Nanobody design against a Bacillota DUF370 domain-containing protein

This site on the DUF370 domain-containing protein from Bacillota poses a mixed chemical problem: a strand offers backbone hydrogen bonds, while the surrounding side chains range from greasy to charged. Every structure here, and every gain, loss or tie in binding, is a computational estimate rather than a measurement.

Target sequence: MYIHLGGNVVVPDKDIIAIFDISVVTTSDATVQFLKISEEEGFVVRISDEKPKSFIITERDKKSIIYMSPISTFTLIKRTQKIEE

Starting nanobody: AVQLQASGGGFVQPGGSLRLSCAASGFTFSSANMGWFRQAPGKEREFVSAILGRLGLTYYADSVKGRFTISRDNSKNTVYLQMNSLRAEDTATYYCARVRLFILAGGRVDVEPGVWGQGTQVTVSS

Computed backbone of the complex, before any changes:
Amino acid sequence: MYIHLGGNVVVPDKDIIAIFDISVVTTSDATVQFLKISEEEGFVVRISDEKPKSFIITERDKKSIIYMSPISTFTLIKRTQKIEE
Amino acid sequence: AVQLQASGGGFVQPGGSLRLSCAASGFTFSSANMGWFRQAPGKEREFVSAILGRLGLTYYADSVKGRFTISRDNSKNTVYLQMNSLRAEDTATYYCARVRLFILAGGRVDVEPGVWGQGTQVTVSS
């Protein structure tokens, strides 16, 4: 079961462990440091050239990938919930 | 099978402290987001705190921020909740769960809990 994150990117629903509104980078130093470290380590995938509205943390087999997505957190959460229906 | 066991509850006076533990099994603990929830009699179960997988980012409900601290020990497959400056309104049964986190605009945390374990009772009364 897969969730579309924008562009040509789909991920298994089970791999998604968190979805963040991009605005949280203005209110959380811990989140900013996490993203900075993840980008330096090469774990960040930018889905498009558009300004991101969200970022999604995935984890599979102890490998983490963070997607910077142009899709709103509201829309992405709805996609995870519609699959449960 | 996922198993979660909360413990460490008890009776404490206002202003006191307790430390809750949640032992986990049946899943890869180090990568899992974990959360604490509580339910007072006659009320809905409410979010208390969450800790993100291996990097340990933490989130708190406004009502407990500054008083409670969530932590984890991956070597023991255990998540903890240190509760300080306890108040009567903290009286509840406390539960832990594996969770998925949604961090919304304004820092609001929405949490999708998985399977619940048995809770531990915390009673704060003078």

Numbering is sequential along each chain, and residues belong to the binder unless marked as the target's. Initially, Leu101 and Ile103 in CDR3 pair with the backbone of target Ile17, Ile19 and Asp21, and Arg100 forms a salt bridge with target Asp13. In CDR2, Leu52 and Leu55 rest against target Phe20 and Phe34. Each design is built on and compared with the incumbent, the best so far.

1. Ser31Tyr, Asn33Ser and Met34Tyr in CDR1, with Pro113Tyr in CDR3, are predicted to strengthen binding. Residue 31 moves from target Glu59 to Lys62, Arg54 engages both, and Leu55 reaches target Phe43. These gains may outweigh lost hydrogen bonds to target Ile17 and Ser64. Tyr34 and Tyr113 make no lasting contact. All four swaps carry forward.

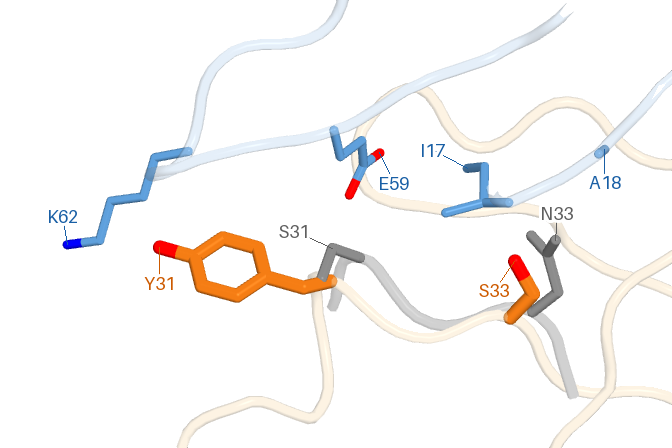
Ser31Tyr and Asn33Ser near target Ile17, Glu59 and Lys62, with old side chains gray, new ones orange and target residues blue. These views use one predicted model apiece and draw its polar contacts as dashes; the text follows the consensus of the predictions, so the two can differ.

2. The Ser33Asn, Ile103Phe variant is predicted to bind less avidly than the incumbent. Asn33 recovers its hydrogen bond to target Ile17. Phe103 keeps the backbone pairing and still meets target Phe20, but loses target Val24, suggesting that a flat ring fits here less well than branched isoleucine.

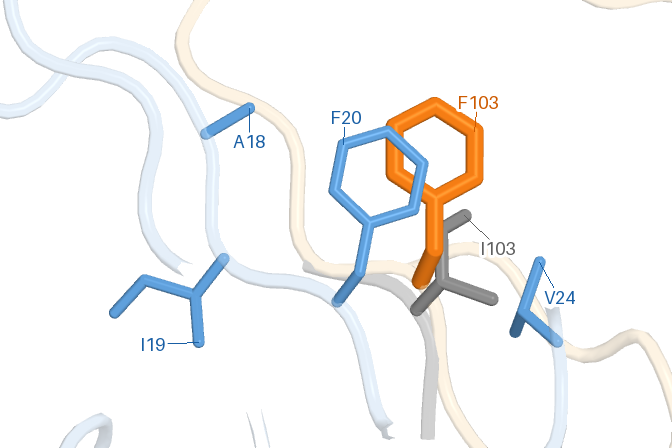
Ile103Phe beside target Ile19, Phe20 and Val24.

3. Our model estimates that Tyr31Arg with Leu57Ile diminishes binding. Arg31 only grazes target Lys62, where tyrosine rests firmly. In CDR2, residue 57 keeps target Phe34 but trades target Phe20 for target Ile57. Either loss of packing could be responsible.

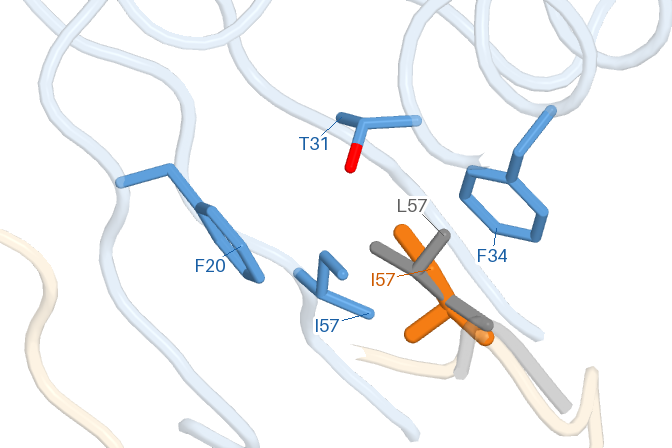
Binder swap Leu57Ile among target Phe20, Thr31, Phe34 and Ile57.

4. Relative to the incumbent, Tyr31Trp, Leu52Ile, Arg54Pro and Leu101Ile seem in the model to disfavor complex formation. Trp31 and Ile101 add contacts, and Ile52 retains target Phe20. Pro54, however, gives up the backbone hydrogen bond to target Glu59 and the contact with target Lys62. Proline's lack of an amide hydrogen is a plausible cause.

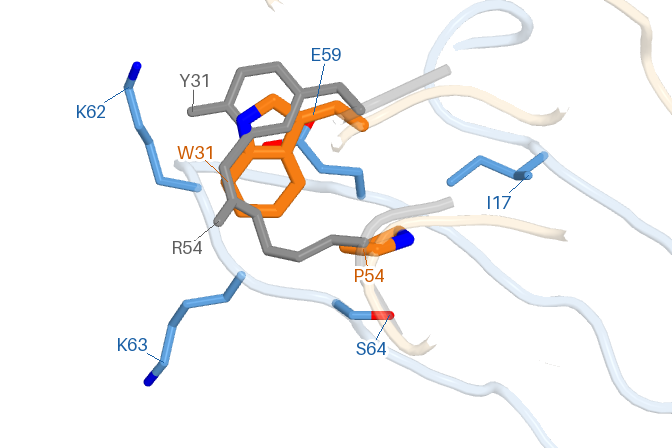
Tyr31Trp and Arg54Pro near target Glu59, Lys62 and Ser64.

5. Carrying Ser33Asn and Glu112Gly, the binder improves in predicted binding. Asn33 and Leu101 both regain hydrogen bonds to the backbone of target Ile17. Residue 112 has no stable contact either way, though glycine removes a negative charge that lies near target Glu84 in the starting complex. Since design 2 also contains Ser33Asn, the accompanying swap appears to matter. This becomes the incumbent.

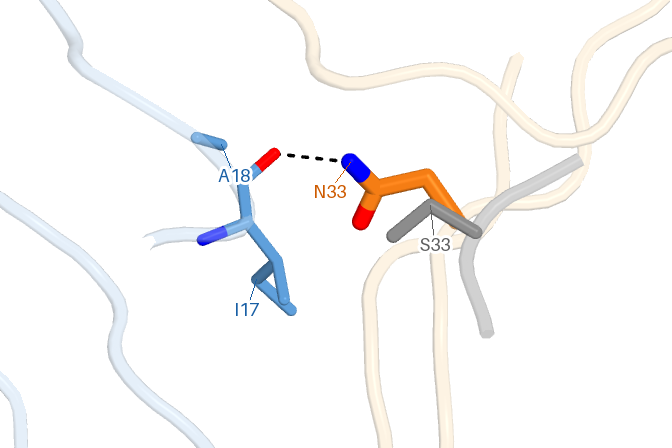
Ser33Asn beside target Ile17 and Ala18.

6. For the Tyr31Thr, Leu55Gly, Gly112Gln and Gly114Asp variant, computed binding strength shrinks. Leu55 nestles among target Phe34, Phe43, Ser64 and Ile66, whereas glycine merely brushes the first. Thr31 still meets target Glu59 and the other two sites stay off the interface, so the vacated, largely hydrophobic patch is the likeliest cost.

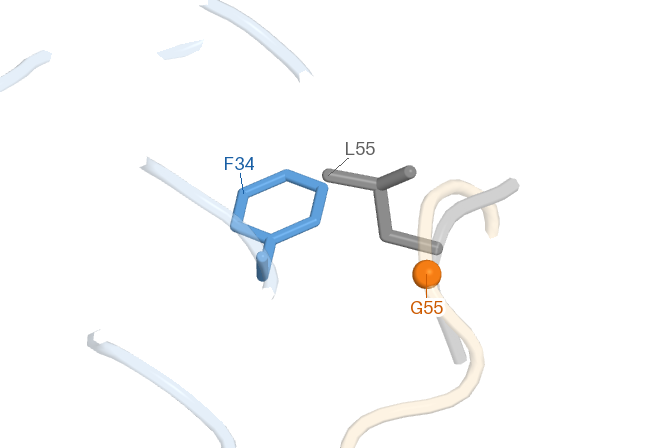
Leu55Gly near target Phe34, with the old binder laid onto the new pose.

7. The expected effect of Val99Phe and Asp110Gly, both in CDR3, is to weaken binding. Residue 99 only skims target Ile17 before and after, and residue 110 has no regular partner. The contacts do not explain this result.

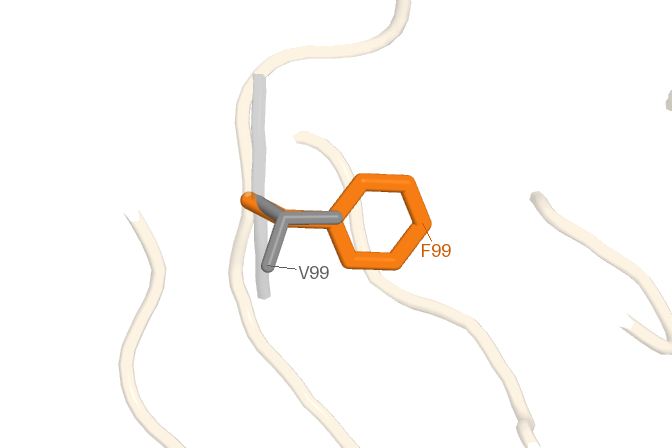
Val99Phe, with no target residue close enough to draw.

8. The Leu52Phe, Arg54Phe, Leu55Val and Arg100Asn variant is expected to bind far less avidly. It cannot be placed reliably on the target, so its contacts are unknown. Removing both arginines may matter: in the incumbent, Arg54 hydrogen-bonds to target Glu59 and Lys62, and Arg100 pairs its charge with target Asp13 and Glu84.

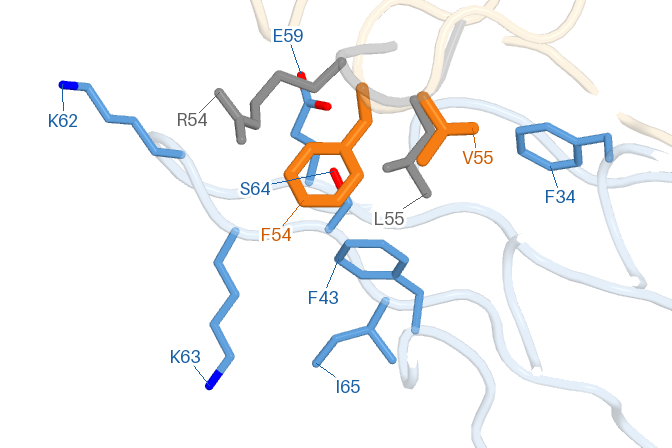
Arg54Phe and Leu55Val laid onto the earlier design's pose, near target Phe34, Phe43, Glu59 and Lys62.

9. Our model estimates that Tyr31Ser with Asp110Gly leaves binding about the same, and the incumbent stays. Serine loses most of tyrosine's contact with target Glu59, which therefore seems dispensable. Gly110 again has no partner, and its apparent tolerance points to Val99Phe as the liability in design 7.

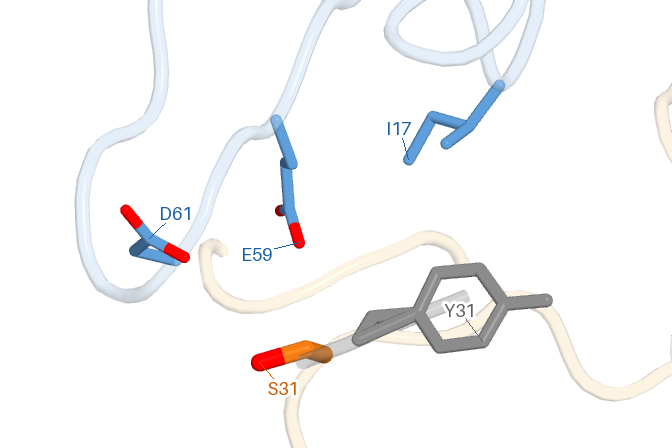
Tyr31Ser near target Ile17, Glu59 and Asp61.

10. Gly53Tyr, Gly56Ile, Phe102Tyr and Leu104Lys are predicted to strongly disfavor complex formation. Tyr102 keeps target Ile19 and Ile77 and adds a hydrogen bond to target Thr80, while Lys104 leans on target Ile77. However, Arg54 loses contacts with target Glu59 and Lys62, and Leu55 leaves target Phe43. Replacing two flexible glycines with bulky residues may distort CDR2.

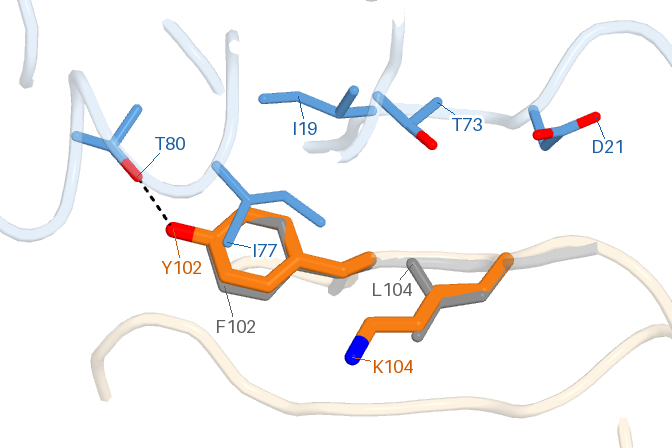
Phe102Tyr and Leu104Lys near target Ile19, Ile77 and Thr80.

11. Carrying Leu52Met, Arg54Ile, Leu57Phe and Ala105Gly, the binder is greatly impaired in modelled binding. Met52 retains target Phe20, but Ile54 exchanges arginine's hydrogen bonds for nonpolar contacts, and residue 57 leaves target Phe20 and Phe34 for Ala30. Leu55 also loses partners. Hydrophobicity without matching shape appears insufficient here.

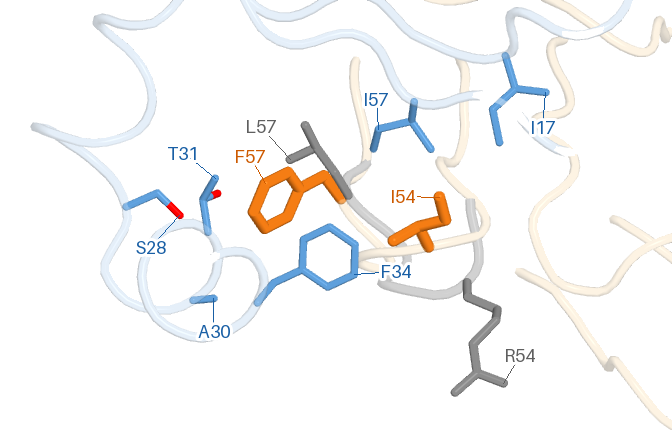
Arg54Ile and Leu57Phe near target Ile17, Ala30 and Phe34, with the old binder laid onto the new pose.

12. With Ala32Glu, Leu52Val, Leu57Ala and Leu101Tyr, predicted binding strength falls. The shorter side chains at 52 and 57 both lose target Phe20. Phe102 takes over residue 101's backbone bonds to target Ile17 and Ile19, and Arg100 loses its salt bridge to target Asp13. Both the lost packing and the slipped strand pairing may contribute.

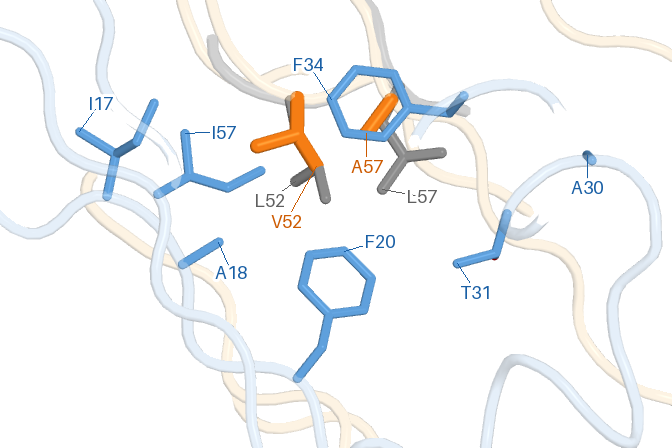
Leu57Ala and Leu52Val near target Ile17, Phe20 and Phe34.

13. The computed effect of Phe29Tyr, Gly53His, Ala105Arg and Gly106Gln is to weaken binding sharply. Unlike glycine, His53 reaches target Phe34, Ile57 and Ser64, and Arg105 finds target Ile77. Yet the binder shifts, and Arg54 loses contacts with target Glu59 and Lys62. As in design 10, bulk at 53 may displace its neighbors.

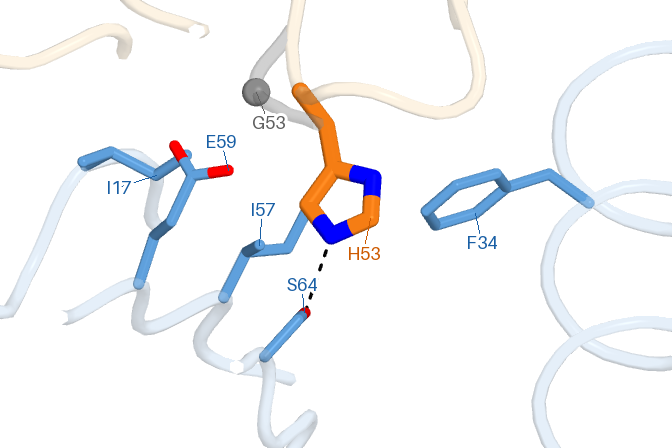
Gly53His among target Phe34, Ile57 and Ser64.

14. The Leu55Tyr, Leu57Met, Thr58Trp and Leu101Gly variant is predicted to bind much less avidly. No dependable arrangement of the complex emerges. The swaps replace both leucines covering target Phe34 and put a flexible glycine in the pairing strand, so they may undermine both regions at once.

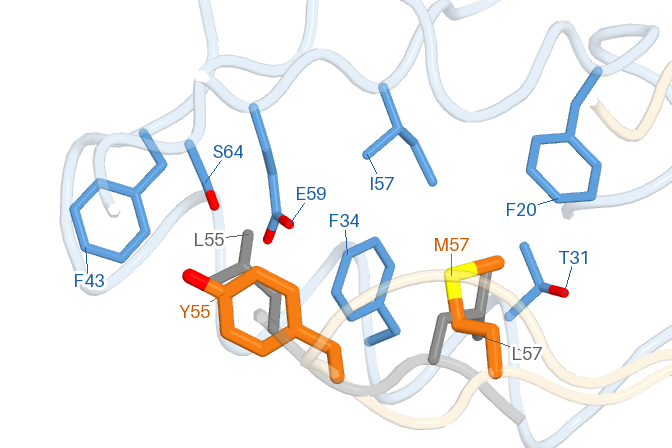
Leu55Tyr and Leu57Met with target Phe20, Phe34 and Phe43.

15. Our model estimates that Phe29Ser with Leu52Phe boosts binding. Phe52 keeps target Phe20 and adds target Ala18, plausibly because its ring covers more of the strand. Residue 29 in CDR1 has no persistent contact, though an indirect effect is possible. The loss in design 8 thus probably involves its other swaps. Both changes enter the incumbent.

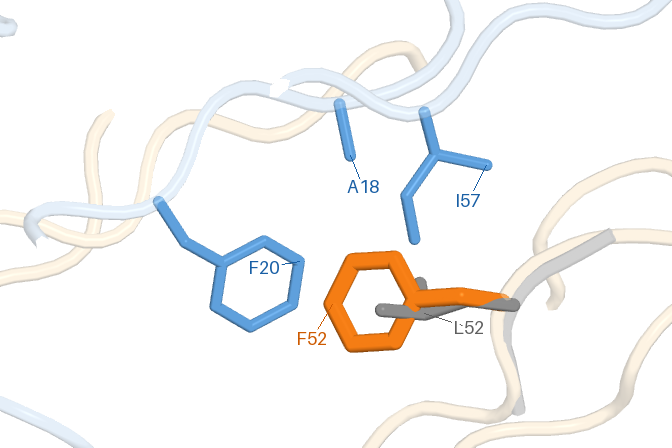
Leu52Phe beside target Ala18, Phe20 and Ile57.

16. Relative to that incumbent, Phe52Met and Leu57Ser seem in the model to heavily disfavor complex formation. Met52 loses target Ala18, Ser57 gives up leucine's contacts with target Phe20, Thr31, Phe34 and Phe55, and the binder repositions. A small polar side chain is probably a poor match for this aromatic cluster.

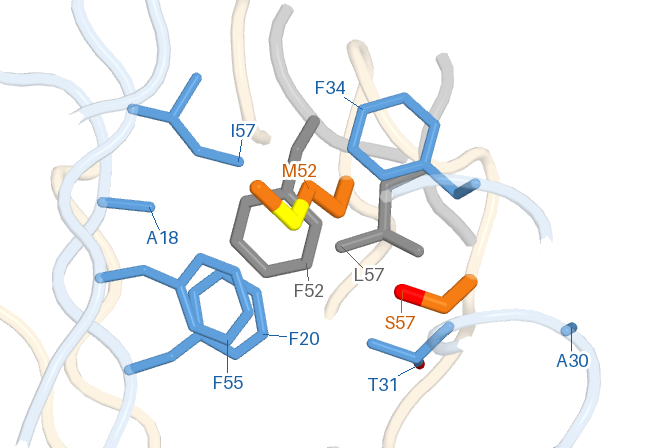
Phe52Met and Leu57Ser near target Ala18, Phe20, Phe34 and Phe55.

17. Carrying Tyr31Thr and Val99Phe, the binder is impaired in predicted binding. Thr31 sits more fully against target Glu59, but residue 99 loses its faint contact with target Ile17, and Arg100 loses its salt bridge to target Asp13. Phenylalanine may disturb the neighboring arginine, although design 7 shows no such contact loss.

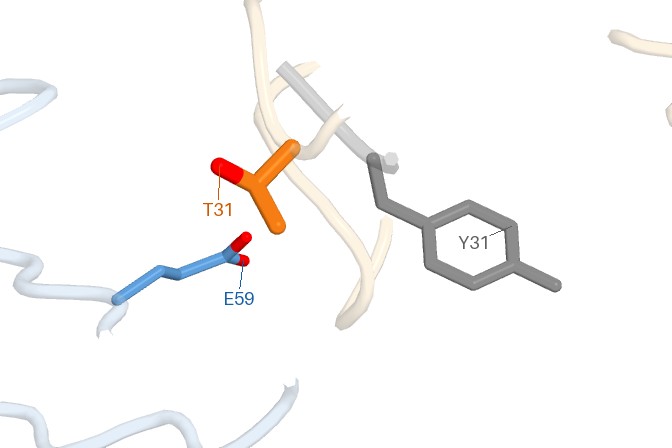
Tyr31Thr beside target Glu59.

Design 15 is the best overall, with a confidently modelled interface and far better predicted binding than the start. It carries Phe29Ser, Ser31Tyr, Met34Tyr, Leu52Phe, Glu112Gly and Pro113Tyr, with Asn33 restored.

Final sequence: AVQLQASGGGFVQPGGSLRLSCAASGFTSSYANYGWFRQAPGKEREFVSAIFGRLGLTYYADSVKGRFTISRDNSKNTVYLQMNSLRAEDTATYYCARVRLFILAGGRVDVGYGVWGQGTQVTVSS

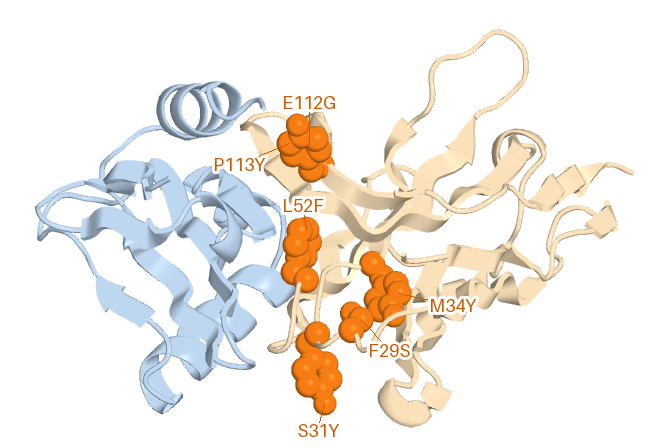
The final complex, with the target pale blue, the binder pale orange and side chains that differ from the start as orange spheres.

Because the swaps come in groups, preferences at single positions are inferences. The predictions favor a CDR3 strand paired in register with target Ile17, Ile19 and Asp21 through aliphatic residues at 101 and 103. Around it, Phe102 covers target Ile19 and Ile77, Arg100 supplies a positive charge for target Asp13, and Asn33 bonds to the target backbone.

In CDR2, they favor phenylalanine at 52 over target Ala18 and Phe20, leucines at 55 and 57 against the target's aromatic cluster, and arginine at 54 beside target Glu59 and Lys62. They disfavor small residues at 55 or 57, nonpolar replacements at 54, and bulky rings at 53, 99 or 103.